The target is a DUF6900 domain-containing protein from Planctomycetota.

Target sequence: MMSIDKNLITHFDYAEEAEAAQRAGAWPQAAALWRRAADVLRASARQSPETFDLYAKYQAAGEACDAKHRVERIVEDIAKTRLDIPTLRTRKSDRLDFHELSVWILKEALLAAYEAGRDEAH

Starting binder: MDEEELKKLTKPQRTRLKLLIMFLEDAKEMLENGEGDPEEVKEDIEYFEKAIKEFKAEHLGMAA

Structure prediction before any mutation:
Amino acid sequence: MMSIDKNLITHFDYAEEAEAAQRAGAWPQAAALWRRAADVLRASARQSPETFDLYAKYQAAGEACDAKHRVERIVEDIAKTRLDIPTLRTRKSDRLDFHELSVWILKEALLAAYEAGRDEAH
Amino acid sequence: MDEEELKKLTKPQRTRLKLLIMFLEDAKEMLENGEGDPEEVKEDIEYFEKAIKEFKAEHLGMAA
């Protein structure tokens, strides 16, 4: 009996790649990989209770990645529209990465982010 | 289930019910197609039918 490698890419492999994408902050890519892991798992021949539990965990992981992406988009938008900061990513330059802000506009941006986070929870 | 009953469930509860139903339909399709061990597939069908019934009783007050 030969051990076959027809399944060179398993649901475990996709989940591992999803975790790597998460560590890199590539949230949309991670979400897609979690969903691919779930799809591969569901294609197994048996729809057992154990398969269901893992499937649900993979789907939830994908949804969490989407939520992270939405939060990043919201925070970037607040920085652009309220603080005139074009990006929150470092551009490896003090001139480009340091910004002078009044406490007034900073408070406004922080309150906007807080309200956005509260709305997301619903 | 109708839309009014679904409104009684939270988003996670609606998602879980949808997944339970999906797995039940998958198992029924496997049995119809003769896939896998029929005794094991029938056990899976019974499991998911029971899980759905219990879920509805717990969260919707149906057929307790």

Every structure and outcome here is computed, and none comes from a laboratory measurement.

## Round 1

The binder's Arg16 rests against the target's Phe52. In the model, does p.Arg16Ile tighten or loosen the complex?

Prediction: It loosens it, and the binder has no reliable placement. Arginine's long side chain may cover the ring in a way this design depends on.

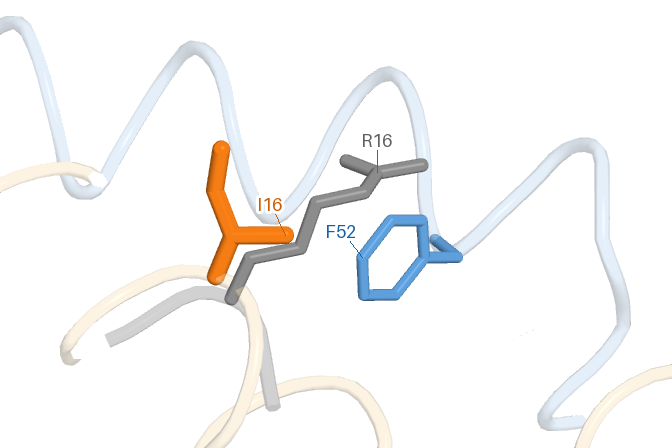
p.Arg16Ile beside target Phe52, with the old side chain gray, the new one orange and the target's residues blue. Throughout, dashed lines are the polar contacts of just the one model drawn; the discussion ignores those that don't recur across predictions.

## Round 2

Would p.Arg16Ser, at the same contact with target Phe52, make for a weaker predicted binder?

Prediction: Yes, much weaker, with no dependable pose. Small, polar serine probably offers the ring even less than isoleucine does.

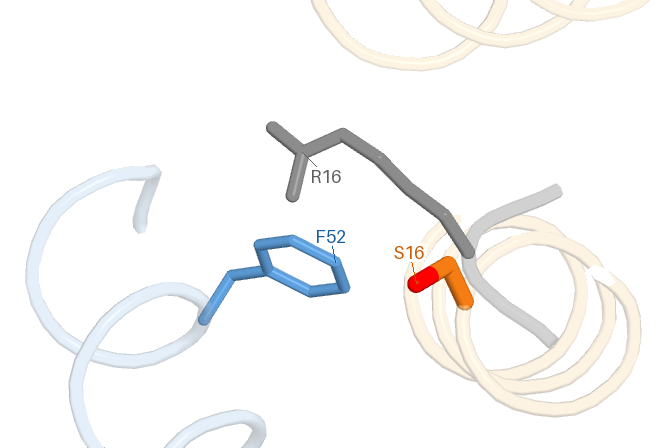
p.Arg16Ser beside target Phe52.

## Round 3

Binder Asp44 forms a salt bridge with target Arg46. Does p.Asp44Asn affect modelled binding?

Prediction: It seems to: binding weakens and the pose becomes uncertain. Asparagine keeps the size but drops the charge, which the starting design may need.

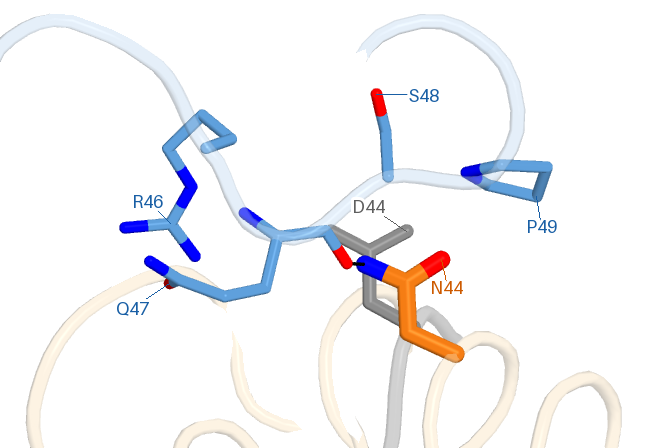
p.Asp44Asn with target Arg46, Gln47, Ser48 and Pro49.

## Round 4

Binder Glu40 and Asp44 pair with target Arg46, while binder Phe48 lies against target Ser48 and Phe52. Do p.Glu40Thr, p.Asp44Lys and p.Phe48Met together improve predicted recognition?

Prediction: No, recognition worsens sharply, and no clear pose emerges. Losing both acids and putting a positive charge near Arg46 could be responsible, but the edits' effects cannot be separated.

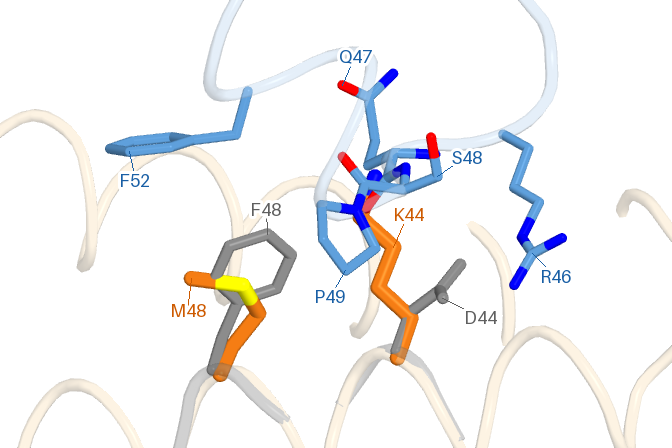
p.Asp44Lys and p.Phe48Met, overlaid on the baseline's pose, with target Arg46, Ser48 and Phe52.

## Round 5

Binder Glu40 both packs against target Arg46 and pairs with its charge. What would you anticipate from p.Glu40Tyr alone?

Prediction: A steep decline in binding, with the binder's position unresolved. A bulky, neutral ring cannot form the salt bridge and may fit poorly here.

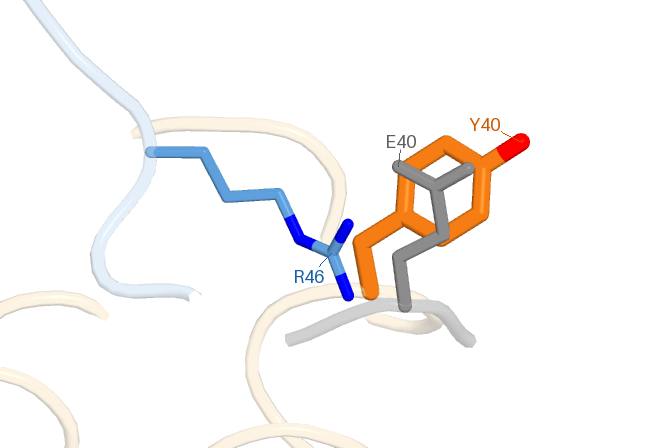
p.Glu40Tyr beside target Arg46.

## Round 6

Leu19, in the binder's second helix, touches target Phe52, Tyr55 and Ala56. What happens to binding in the p.Leu19Gly variant?

Prediction: It likely goes up, and this variant becomes the baseline. Gly19 only grazes Phe52 and Tyr55, but binder Thr15 now meets target Gln59 and Glu63. Binder Lys11 comes near the like-charged target Arg35, and binder Glu40 keeps its salt bridge to target Arg46 while losing the packing. Glycine usually costs helix stability, yet removing the side chain may let this helix settle better against the target.

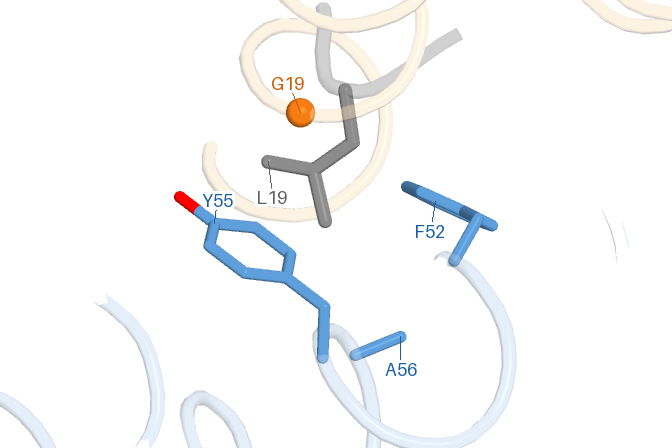
p.Leu19Gly with target Phe52, Tyr55 and Ala56.

## Round 7

Binder Lys11 is near target Arg35, binder Asp26 pairs with target Arg42 and touches Gln47, and binder Phe48 meets target Ser48 and Phe52. Do p.Lys11Glu, p.Asp26Tyr and p.Phe48Tyr together tighten or loosen the modelled complex?

Prediction: They loosen it greatly, leaving no trustworthy pose. The lost Arg42 salt bridge might outweigh any relief of charge repulsion, though no edit is tested alone.

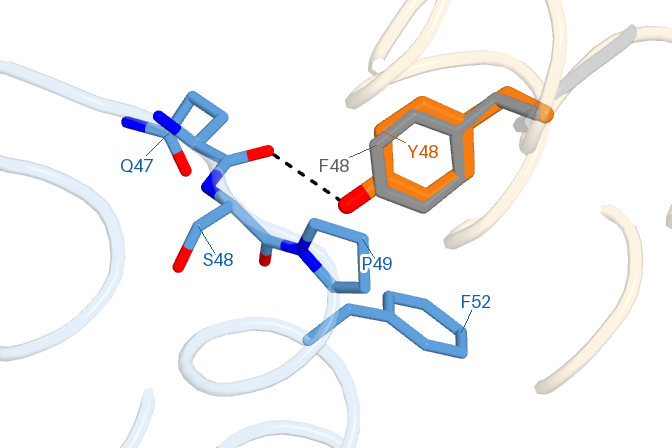
p.Phe48Tyr with target Gln47, Ser48, Pro49 and Phe52.

## Round 8

Binder Leu20 leans on target Phe52. Would p.Leu20Val weaken predicted binding?

Prediction: Not weaker, just about equivalent, so the baseline stays. Valine still reaches Phe52, suggesting that a smaller hydrophobic group suffices. Binder Phe48 trades target Ser48 for Gln47 and Pro49, and binder Thr15 loses its packing with target Glu63.

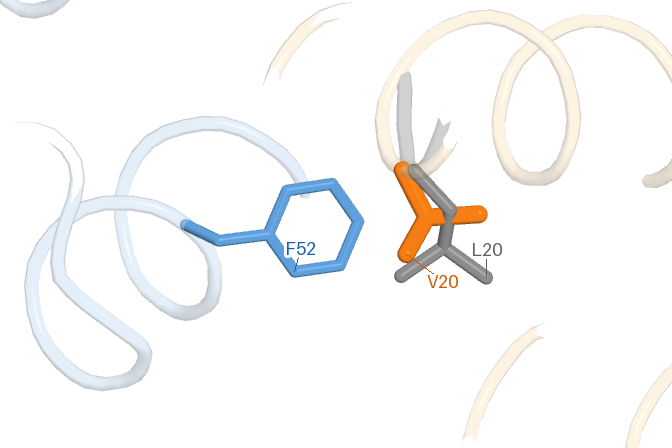
p.Leu20Val beside target Phe52.

## Round 9

In the Gly19 baseline, binder Asp44 still pairs with target Arg46. Does p.Asp44Asn affect modelled binding here?

Prediction: It seems to: binding improves, and the edit is carried forward. Asn44 gives up the salt bridge and hydrogen-bonds to the backbone of target Gln47, in a loop. This same edit hurt in round 3, so Gly19 may seat the binder in a way that lets the amide reach that backbone.

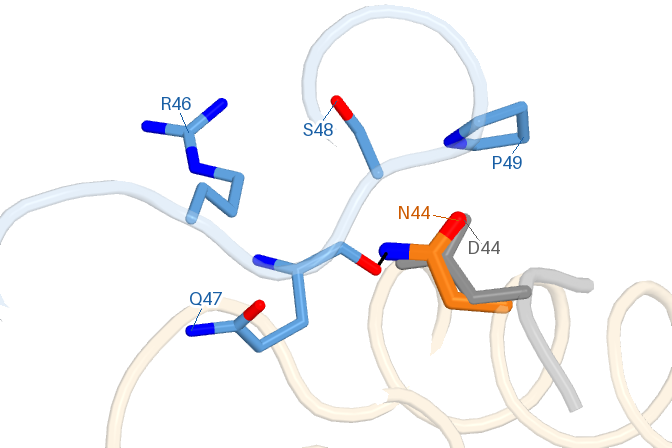
p.Asp44Asn with target Arg46, Gln47, Ser48 and Pro49.

## Round 10

With binder Asn44 bonded to the backbone of target Gln47, does p.Asn44Gln improve predicted recognition?

Prediction: No, recognition worsens. Gln44 touches Gln47 but loses the hydrogen bond, probably because its extra carbon carries the amide out of position.

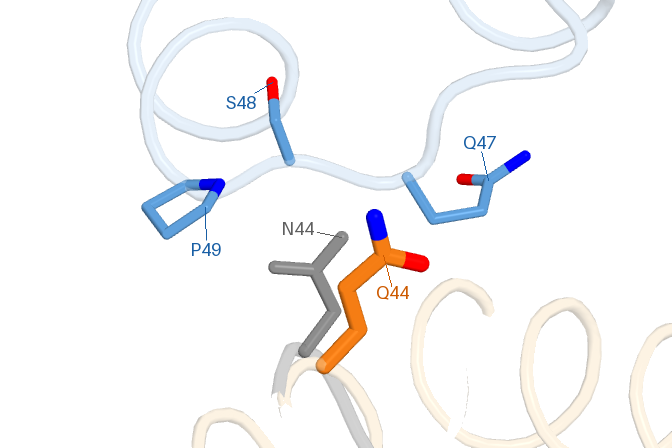
p.Asn44Gln with target Gln47, Ser48 and Pro49.

## Round 11

Binder Arg16 still rests on target Phe52. What would you anticipate from p.Arg16Ile, now alongside Gly19 and Asn44?

Prediction: Essentially no change in binding, and Arg16 stays. Ile16 contacts target Ala56 instead. The contrast with round 1 suggests that the interface now depends less on arginine.

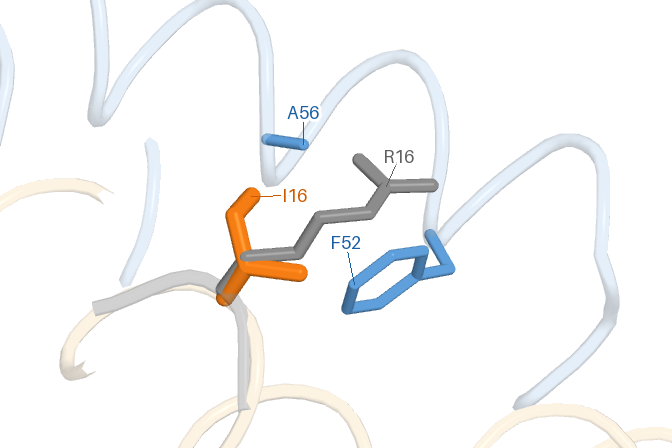
p.Arg16Ile with target Phe52 and Ala56.

## Round 12

Binder Phe23 sits among target Arg42, Gln47, Thr51, Phe52 and Tyr55. What happens to binding in the p.Phe23Thr variant?

Prediction: It likely drops a long way, and the model cannot place the binder with confidence. Threonine is presumably too small to fill the space beside the target's aromatic rings.

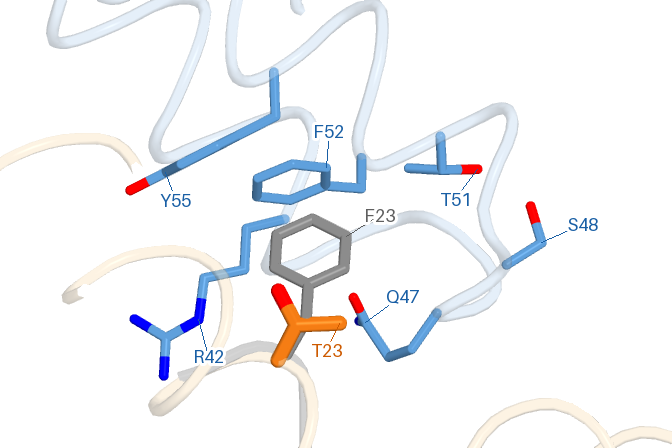
p.Phe23Thr, overlaid on the baseline's pose, with target Arg42, Gln47, Thr51, Phe52 and Tyr55.

## Round 13

Binder Pro12 only brushes target Glu63. Does p.Pro12Ser tighten or loosen the modelled complex?

Prediction: Neither to any real degree, so Pro12 remains. Serine's contact is equally faint, as suits a peripheral position. Binder Met22 gains contact with target Tyr55, without evident benefit.

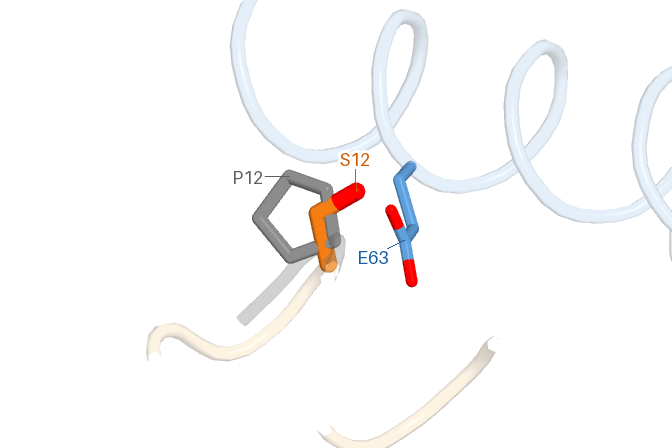
p.Pro12Ser near target Glu63.

## Round 14

Binder Thr15 touches target Gln59 and Glu63, hydrogen-bonding to the latter. Binder Met22 lies against target Arg42, and binder Met30 skims target Gln47. Would p.Thr15Ile, p.Met22Ile and p.Met30Ala together make a weaker predicted binder?

Prediction: Not weaker; stronger, in fact, and all three enter the baseline. Ile15 keeps only the packing against Glu63, Ile22 still meets Arg42, and Ala30 remains marginal. Binder Lys11 gains contact with Glu63, while binder Phe23 loses Arg42. Replacing flexible methionines may help, but this round cannot apportion the credit.

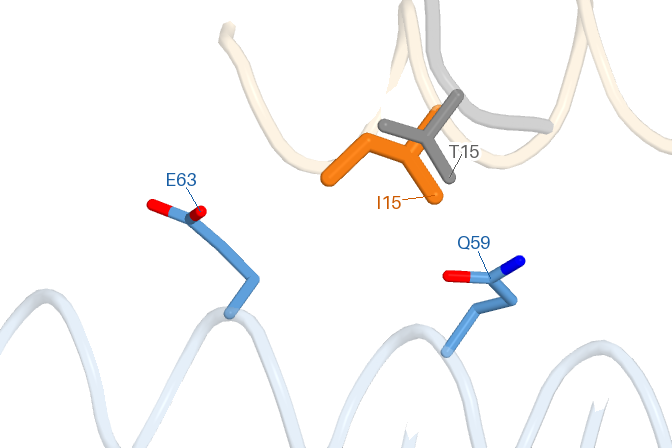
p.Thr15Ile with target Gln59 and Glu63.

## Round 15

Binder Glu40 retains its salt bridge with target Arg46. Does p.Glu40Asp affect modelled binding?

Prediction: It doesn't appear to, and Glu40 is kept. The shorter acid makes no lasting target contact, so the bridge looks dispensable in this baseline. Tyrosine's cost in round 5 may therefore reflect its bulk, its lack of charge or the earlier design's fragility.

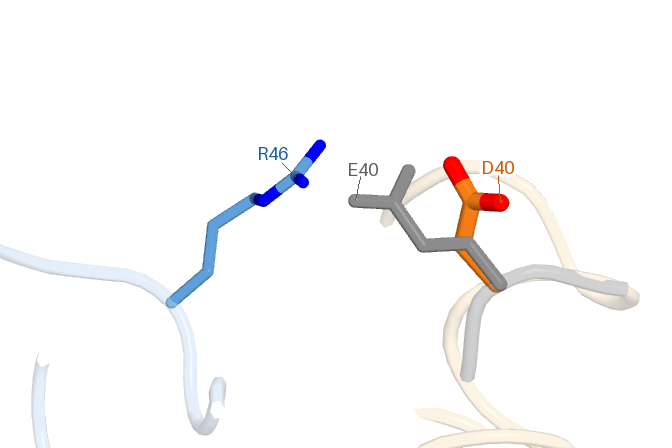
p.Glu40Asp near target Arg46.

## Round 16

Binder Phe23 now touches target Gln47, Thr51, Phe52 and Tyr55. Does p.Phe23Val improve predicted recognition?

Prediction: No, recognition is far worse, with no settled pose. Valine is hydrophobic yet fares badly like threonine, which points to a need for the ring's size and shape.

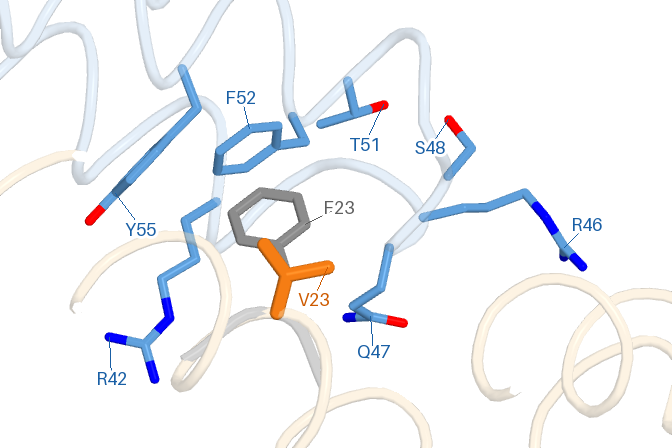
p.Phe23Val, overlaid on the baseline's pose, with target Gln47, Thr51, Phe52 and Tyr55.

## Round 17

Binder Ala30 makes only glancing contact with target Gln47. What would you anticipate from restoring methionine with p.Ala30Met?

Prediction: A decline in binding, so Ala30 stays. This isolates one edit from round 14 and suggests that alanine contributes to that gain. Methionine's contact is just as faint, so the contacts do not explain the difference.

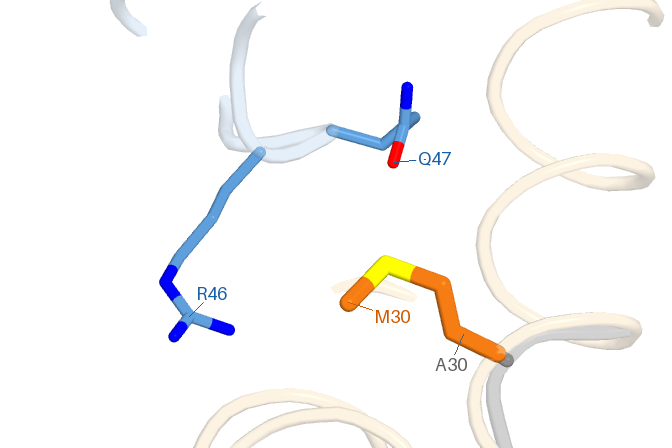
p.Ala30Met near target Arg46 and Gln47.

## Round 18

Glu46, in the binder's third helix, has no persistent contact with the target. What happens to binding in the p.Glu46Ala variant?

Prediction: It likely stays put, as does the baseline. Alanine makes no lasting contact either, consistent with a position outside the interface.

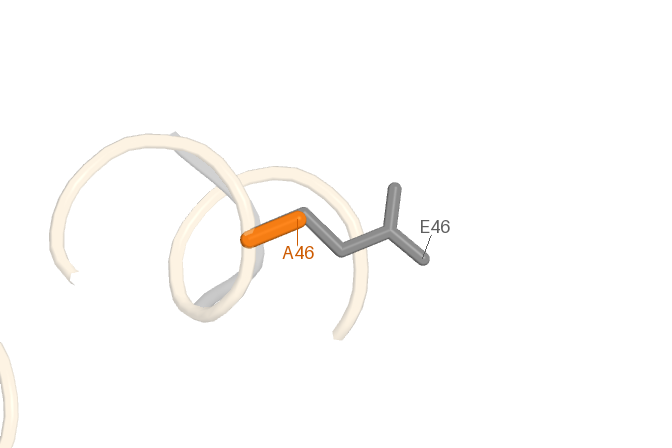
p.Glu46Ala, with no target residue close enough to be drawn.

## What the predictions favor

The best design is the round 14 variant, carrying p.Thr15Ile, p.Leu19Gly, p.Met22Ile, p.Met30Ala and p.Asp44Asn. It ranks far above the start, with a confidently predicted interface.

Final binder: MDEEELKKLTKPQRIRLKGLIIFLEDAKEALENGEGDPEEVKENIEYFEKAIKEFKAEHLGMAA

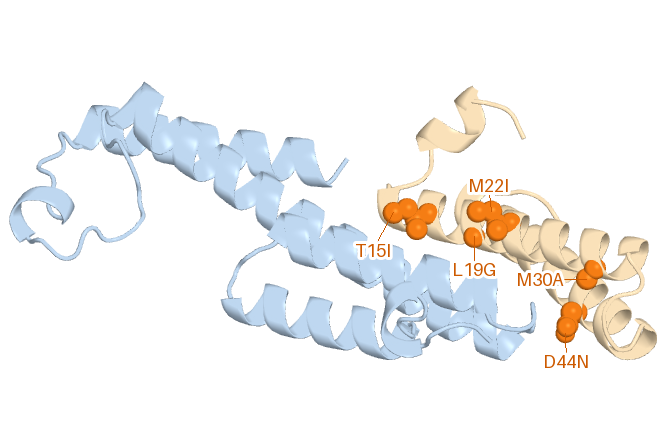
The whole final complex, with the target pale blue, the binder pale orange and the side chains that differ from the start as orange spheres.

The predictions favor a large aromatic residue at binder position 23, set against target Gln47, Thr51, Phe52 and Tyr55. Binder Arg16, Leu20 and Phe48 also surround target Phe52, with valine tolerated at 20 and, in an improved design, isoleucine at 16. Glycine is preferred to leucine at binder position 19, and alanine to methionine at 30.

Along the target's loop, the predictions favor asparagine at binder position 44, bonded to the Gln47 backbone, provided Gly19 is present. An acid suits position 40 near target Arg46, even without a steady salt bridge. The final design also sets binder Asp26 and Ile22 against target Arg42, binder Lys11 and Ile15 against target Glu63, and binder Tyr47 against target Pro49, though none is tested alone.

The changes to avoid in the binder are small side chains at 23 and glutamine at 44, along with serine at 16 and tyrosine at 40, both tried only in the starting design. An edit's predicted effect can fade or reverse once other positions change, so it is worth retesting on a new baseline.